Edits to a minibinder against NFA_55110

The target was the UPF0301 protein NFA_55110 from Nocardia farcinica.

Target sequence: MARADDPDERKTQGGHGDRRRREFRGGEQVVRAGTLLLAATDLTEPTFRRSVVYIMEHNDSGSLGVVINRPSETSLADVLPRWSALAADPGTLYFGGPVKRDAALCLGTLKVGASTAGVPGLRRIDGRVVLVDLAADPERIAPLVEGIRVFAGYAGWTFGQLEGELDNEDWIVLSALPTDPISAARPDLWADVLRRQPLPMSLLATHPIEVERN

Starting binder sequence: MILNSNDDEYLLENKEEVKEILKGRPLEEVKAGFEEIIANVKDEKVKEGMKEFYKEVLEMFAQ

Predicted starting complex, target first:
Amino acid sequence: MARADDPDERKTQGGHGDRRRREFRGGEQVVRAGTLLLAATDLTEPTFRRSVVYIMEHNDSGSLGVVINRPSETSLADVLPRWSALAADPGTLYFGGPVKRDAALCLGTLKVGASTAGVPGLRRIDGRVVLVDLAADPERIAPLVEGIRVFAGYAGWTFGQLEGELDNEDWIVLSALPTDPISAARPDLWADVLRRQPLPMSLLATHPIEVERN
Amino acid sequence: MILNSNDDEYLLENKEEVKEILKGRPLEEVKAGFEEIIANVKDEKVKEGMKEFYKEVLEMFAQ
């Protein structure tokens, strides 16, 4: 299974009580498809620091998500030319996580009112967010979506692993907007998501992108 | 509790950035947010600092 969120890499020793974060006011108490996990301000592990993870699946076997705020330098046109016209700005491949980095996952946001009936290659994740089968016909999908985003690799958690990280308050748990997976936000989707939250949570957006000291 | 103790200290160390976010919010939301923060701060020195910052913020809105 995925090694991205290996519990051994978390600091389990300082385990005094940040449990209070799990009761975030507008946030979710329960993770599900369509949940955002935002790395907490003290999560410094390089793989996930300041990440925004979109949860695609959460069940008794574990959880699956993609980091949605880590664009690469690779143009989508260079690797998936059939799909590049549907790509949301900036039109690049994104790093979705450390698991199976040579595999691709494609998320899309349906236009308001679009129907997926009779169109192969789309699976609803939550509301207007869909998983797009890259073997499908882009011409049939293009009229239904506001855009797509392709991710190399993903993040995975085994049974109980995410719950442990939530108990350790490694993640801020929030609901996604339908367009978050295809957001053009730069430089800082993490801060943008926090700024749209009620106070005092939105004040966390003051933490800078820079690693430290400035 | 939404913020932990490190977050509270960070806010006090970065007042100008905090004020920029607060300017975009209704005053009543700002008051409720600060009162929630202050009510949950356990370190007495940090709590006093946060009360002083709250006064600075209220003065900012009064101008």

All structures were modelled, and each edit's effect on binding was calculated rather than measured.

Round 1 applied L11V+E17Q+V30I to the starting binder, whose L11, E17 and V30 rested against target L203, T206 and L199, respectively. The result was a large predicted loss, and the starting sequence remained the working design. The edited binder could not be placed reliably, leaving no contacts to interpret. Shortening L11 may have uncovered target L203, but the edits were not tested separately.

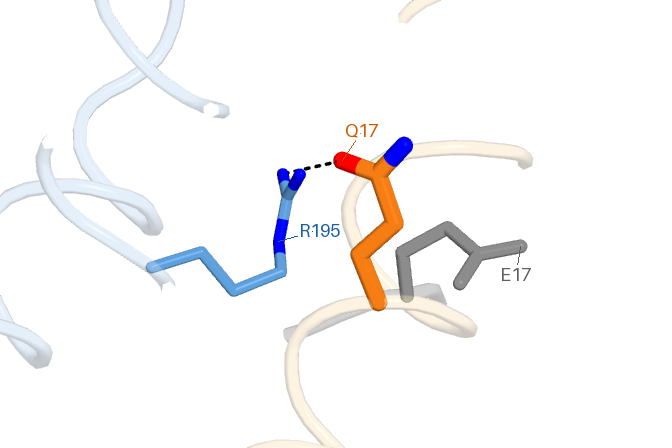
Binder edit E17Q with target R195, showing the old side chain in gray, the new one in orange and the target in blue. Here and below, any dashes link polar atoms that lie close in one sampled model; a bond that most other predictions lack is treated as absent in the text.

Round 2 tried I2G+N6H. Binder I2, in the N-terminal loop, lay against target F24, P200 and M201, while N6 in helix 1 had no lasting partner. Predicted affinity increased slightly, and both edits were kept. G2 formed a backbone-to-backbone hydrogen bond with target F24, and H6 grazed target T41. Glycine's flexibility may have let the main chain approach the target, offsetting the lost hydrophobic contact.

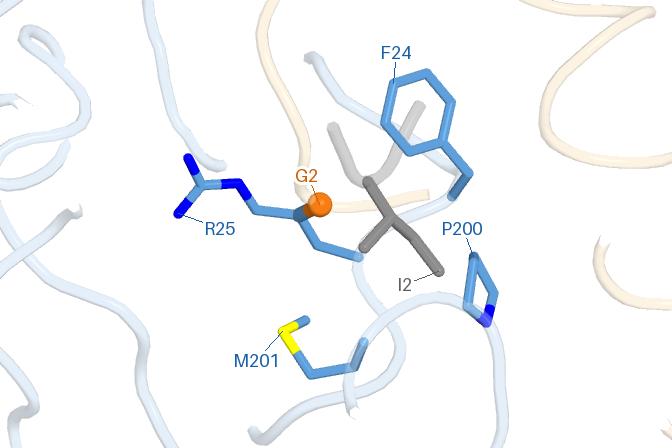
Binder edit I2G with target F24, R25, P200 and M201.

Round 3 combined N4D+Y10L. The binder's loop residue N4 had hydrogen-bonded to target D42. Y10, in helix 1, had bonded to the backbone of target T206 and lain along T206, H207 and P208. Predicted affinity was essentially unchanged, and neither edit was adopted. D4 put a negative charge beside target D42, and L10 retained only target H207. The binder shifted, however, and new contacts, including binder M1 with target L204, may have compensated.

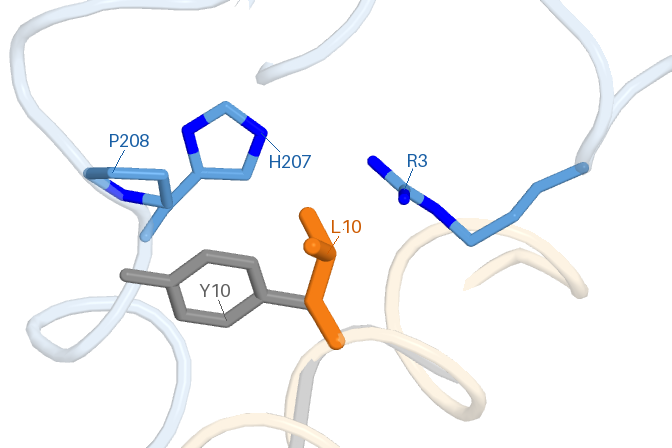
Binder edit Y10L with target R3, H207 and P208.

Round 4 introduced V18T+N40V. Binder V18 in helix 2 had touched target L203, and N40 in helix 3 had touched target F24. The calculation disfavored the pair, which was dropped. T18 only skimmed target L203 and T206, and V40 had no steady partner. The binder also moved, separating its L3, N4 and D7 from target L204, D42 and T41, respectively. A polar hydroxyl may suit the surface around target L203 poorly, though either edit could have been responsible.

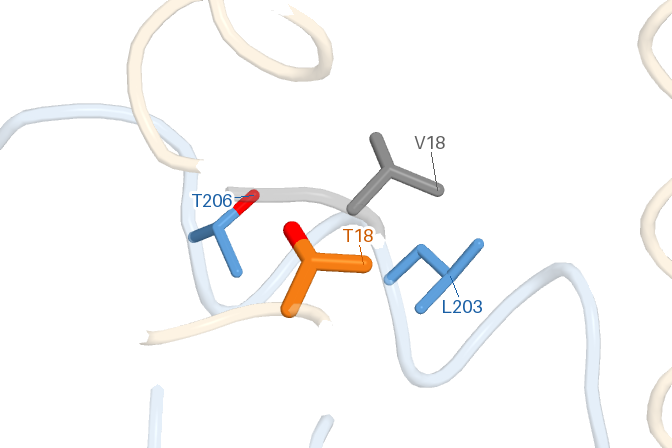
Binder edit V18T with target L203 and T206.

Round 5 tested M1V alone, at a binder terminus that only brushed target F24 and R25. The calculation showed no real difference, so M1 stayed. V1 made similarly faint contact with those residues and target G26. Contacts elsewhere came and went, but this side chain appeared to contribute little.

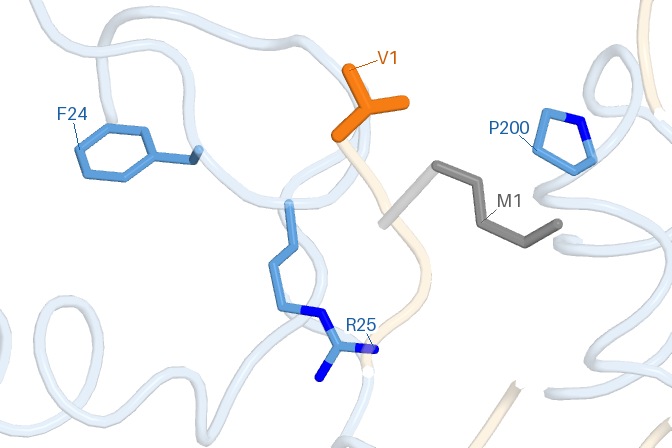
Binder edit M1V with target F24, R25 and P200.

Round 6 made the single edit I21F in binder helix 2, where isoleucine had been leaning on target L203. This was predicted to strengthen binding greatly, and it entered the working design. F21 kept target L203 and also reached R195, S202 and T206. The broad aromatic ring probably covered this helical patch more fully than isoleucine could. Farther away, binder D7 gained a salt bridge to target R25, while N4 lost its bond to target D42.

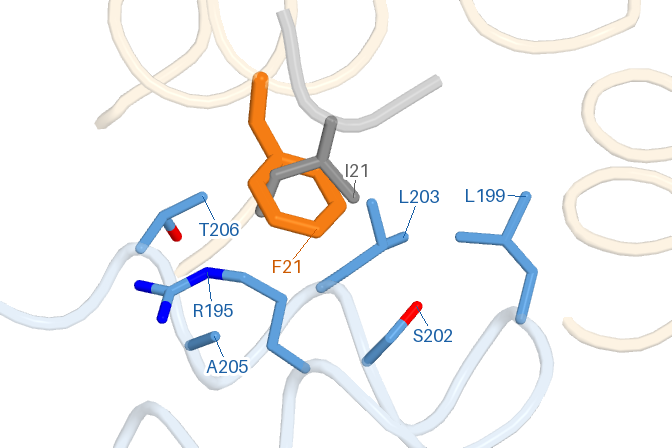
Binder edit I21F with target R195, S202, L203 and T206.

Round 7 tried G2I+D8L+E29D. Binder G2 had been in light contact with target R25, G26 and M201, D8 in helix 1 had no regular partner, and E29 in helix 3 just reached target L199. Predicted affinity was lower, and the edits were discarded. I2 met target M201 and made a backbone hydrogen bond to target R25, while L8 and D29 added nothing new. Binder Y10 lost hydrogen bonds to target T206 and H207. The result was consistent with a preference for glycine at position 2, although that position was never edited alone.

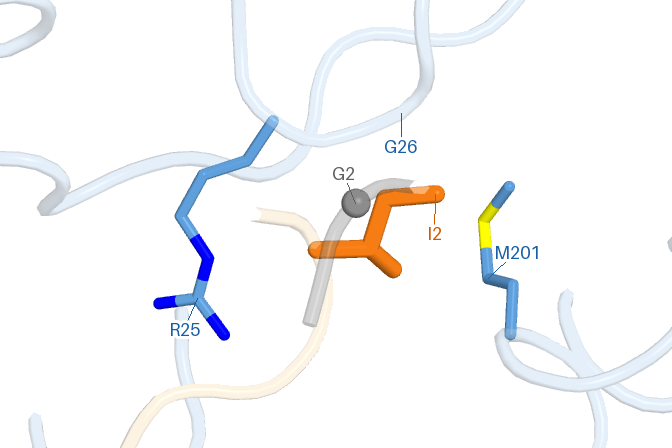
Binder edit G2I with target R25, G26 and M201.

Round 8 examined L22I in binder helix 2, where leucine sat against target L199 and L203. Predicted binding held about level, and L22 was retained. Isoleucine reached both residues only weakly, but binder E29 settled against target L199 and E17 against target T206, perhaps making up the difference.

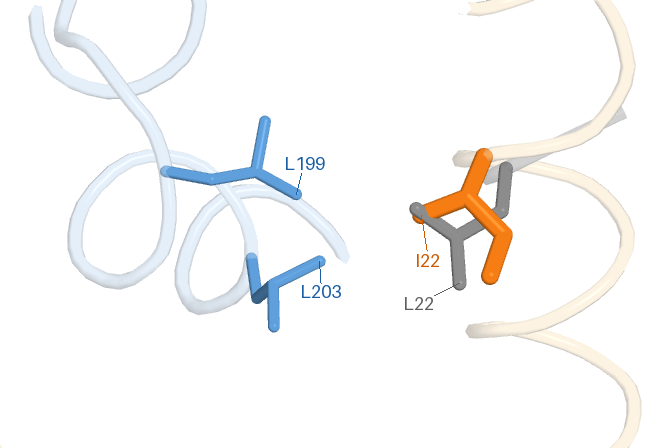
Binder edit L22I with target L199 and L203.

Round 9 brought M1N+N4R to the binder's N-terminal loop. By then M1 had no stable contact, and N4 was hydrogen-bonded to target E169. The pair gave a predicted gain and was carried forward. N1 stayed free, whereas R4 formed a salt bridge with target D42, hydrogen-bonded to T41 and lay against E169. A long, positive side chain suits such an acidic patch, making R4 the likelier contributor, though it was not tested alone.

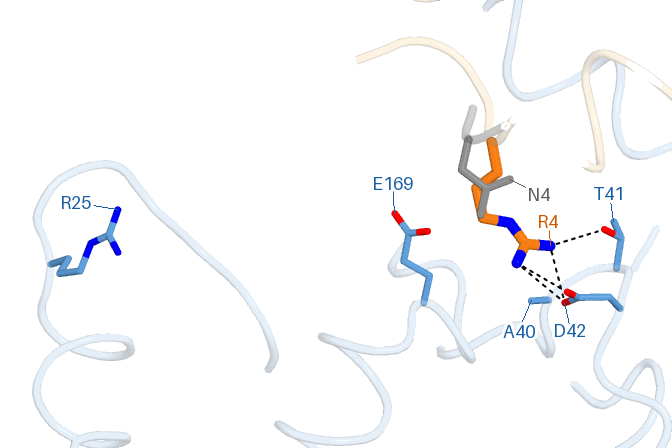
Binder edit N4R with target T41, D42 and E169.

Round 10 tested R4S+E17T. Binder R4 had engaged target T41, D42 and E169, while E17 in helix 2 only grazed target T206. The calculation rated the pair about even with the working design, which was left as it was. S4 hydrogen-bonded to target R25, T17 sat more firmly on target T206, and the binder's N-terminal loop picked up target P200 and M201. These contacts may have replaced the salt bridge, suggesting that arginine was not essential.

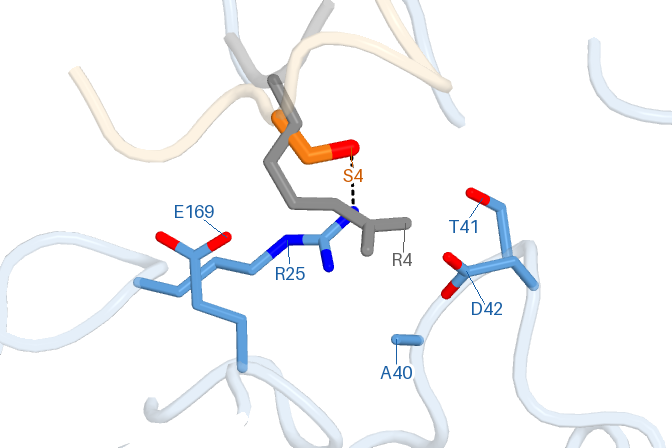
Binder edit R4S with target R25, T41, D42 and E169.

Round 11 changed two aromatic residues with Y10D+F21W. Binder Y10 had lain along target T206, H207 and P208, and F21 had covered target R195, S202, L203 and T206. Predicted affinity decreased sharply, and both edits were rejected. No trustworthy bound arrangement emerged. Tryptophan may have been too bulky, or aspartate may have put a charge where tyrosine and leucine had offered nonpolar surface.

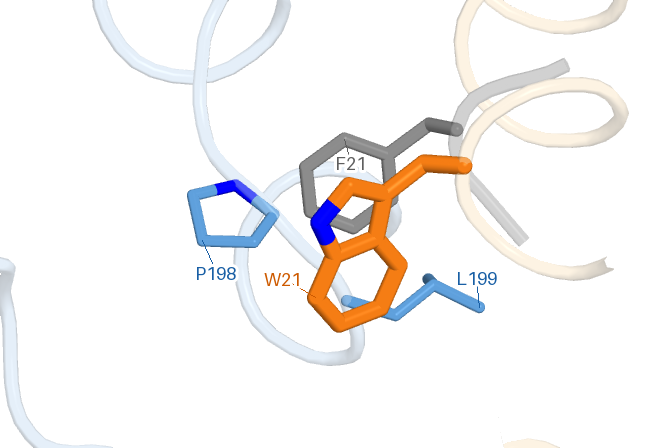
Binder edit F21W with target P198 and L199.

Round 12 paired V18F+R25T. Binder V18 had lightly touched target L203 and T206, and binder R25, in the loop after helix 2, had loosely met target R195, L199 and S202. The calculation strongly disfavored the pair, so the working design stood. The binder's placement was too uncertain to assign contacts. A second ring near F21 could have crowded the interface, although losing the arginine may also have mattered.

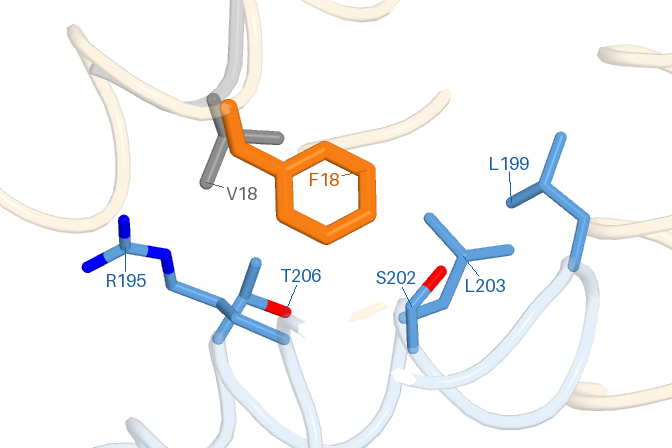
Binder edit V18F with target R195, L199, S202, L203 and T206.

Round 13 tried R4K+L11Y, replacing the binder arginine that met target T41, D42 and E169 and the helix 1 leucine beside target L203. Predicted affinity was probably lower, and the edits were not kept. K4 preserved the salt bridge to target D42 and bonded to the backbone of E169, but lost T41. Y11 touched target L203 and H207 and bonded to the backbone of L204. Meanwhile, binder L3 came away from target P200 and L204, a hydrophobic loss that may have outweighed the additions.

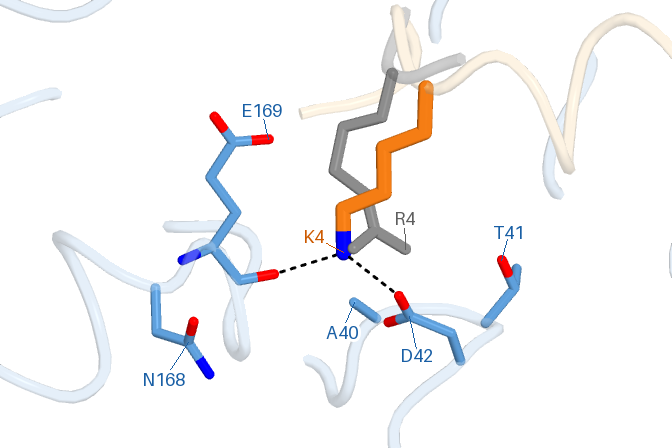
Binder edit R4K with target T41, D42 and E169.

Round 14 introduced N1S+E44K+M50F, at the binder's N terminus and in helix 4. None of the old residues had steady contact with the target. There was a slight predicted gain, and all three edits were kept. S1 brushed target R25, while K44 and F50 stayed off the interface. The contacts did not explain the gain.

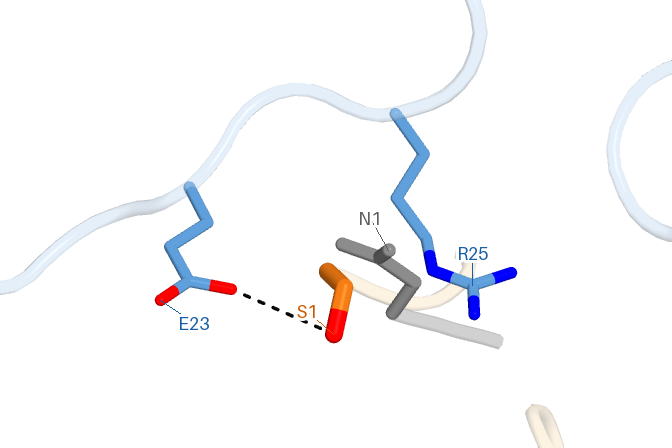
Binder edit N1S with target E23 and R25.

The best design overall differed from the start by M1S+I2G+N4R+N6H+I21F+E44K+M50F. Its predicted affinity was far higher than that of the starting binder, and its interface was modelled with confidence.

Final binder sequence: SGLRSHDDEYLLENKEEVKEFLKGRPLEEVKAGFEEIIANVKDKKVKEGFKEFYKEVLEMFAQ

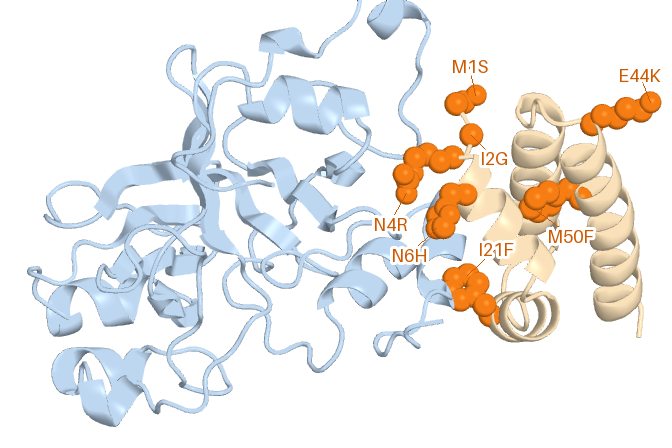
The whole final complex, with the target in pale blue, the binder in pale orange and side chains that differ from the start as orange spheres.

Overall, the predictions favored a binder that covered the target stretch from R195 to H207 with well-fitted, mostly nonpolar side chains. Phenylalanine at binder position 21 had the clearest support, giving a large predicted gain on its own. Around it, binder L11 and L22 met target L203, L3 met target P200 and L204, and I37 met target P200. Binder Y10 and R25 added hydrogen bonds to the target backbone at T206 and R195, although leucine was tolerated at position 10 in one pairing.

At the polar patch around target T41, D42 and E169, the predictions favored arginine at binder position 4, alongside H6 and D7, with serine about as good when paired with T17. They also leaned toward glycine at position 2, while position 1 accepted varied residues. They disfavored combinations that shrank or enlarged binder L11, made V18 polar or bulky, or joined aspartate at position 10 with tryptophan at 21. Each of those came from a round with several edits, so the caution applies most firmly to the combinations tested.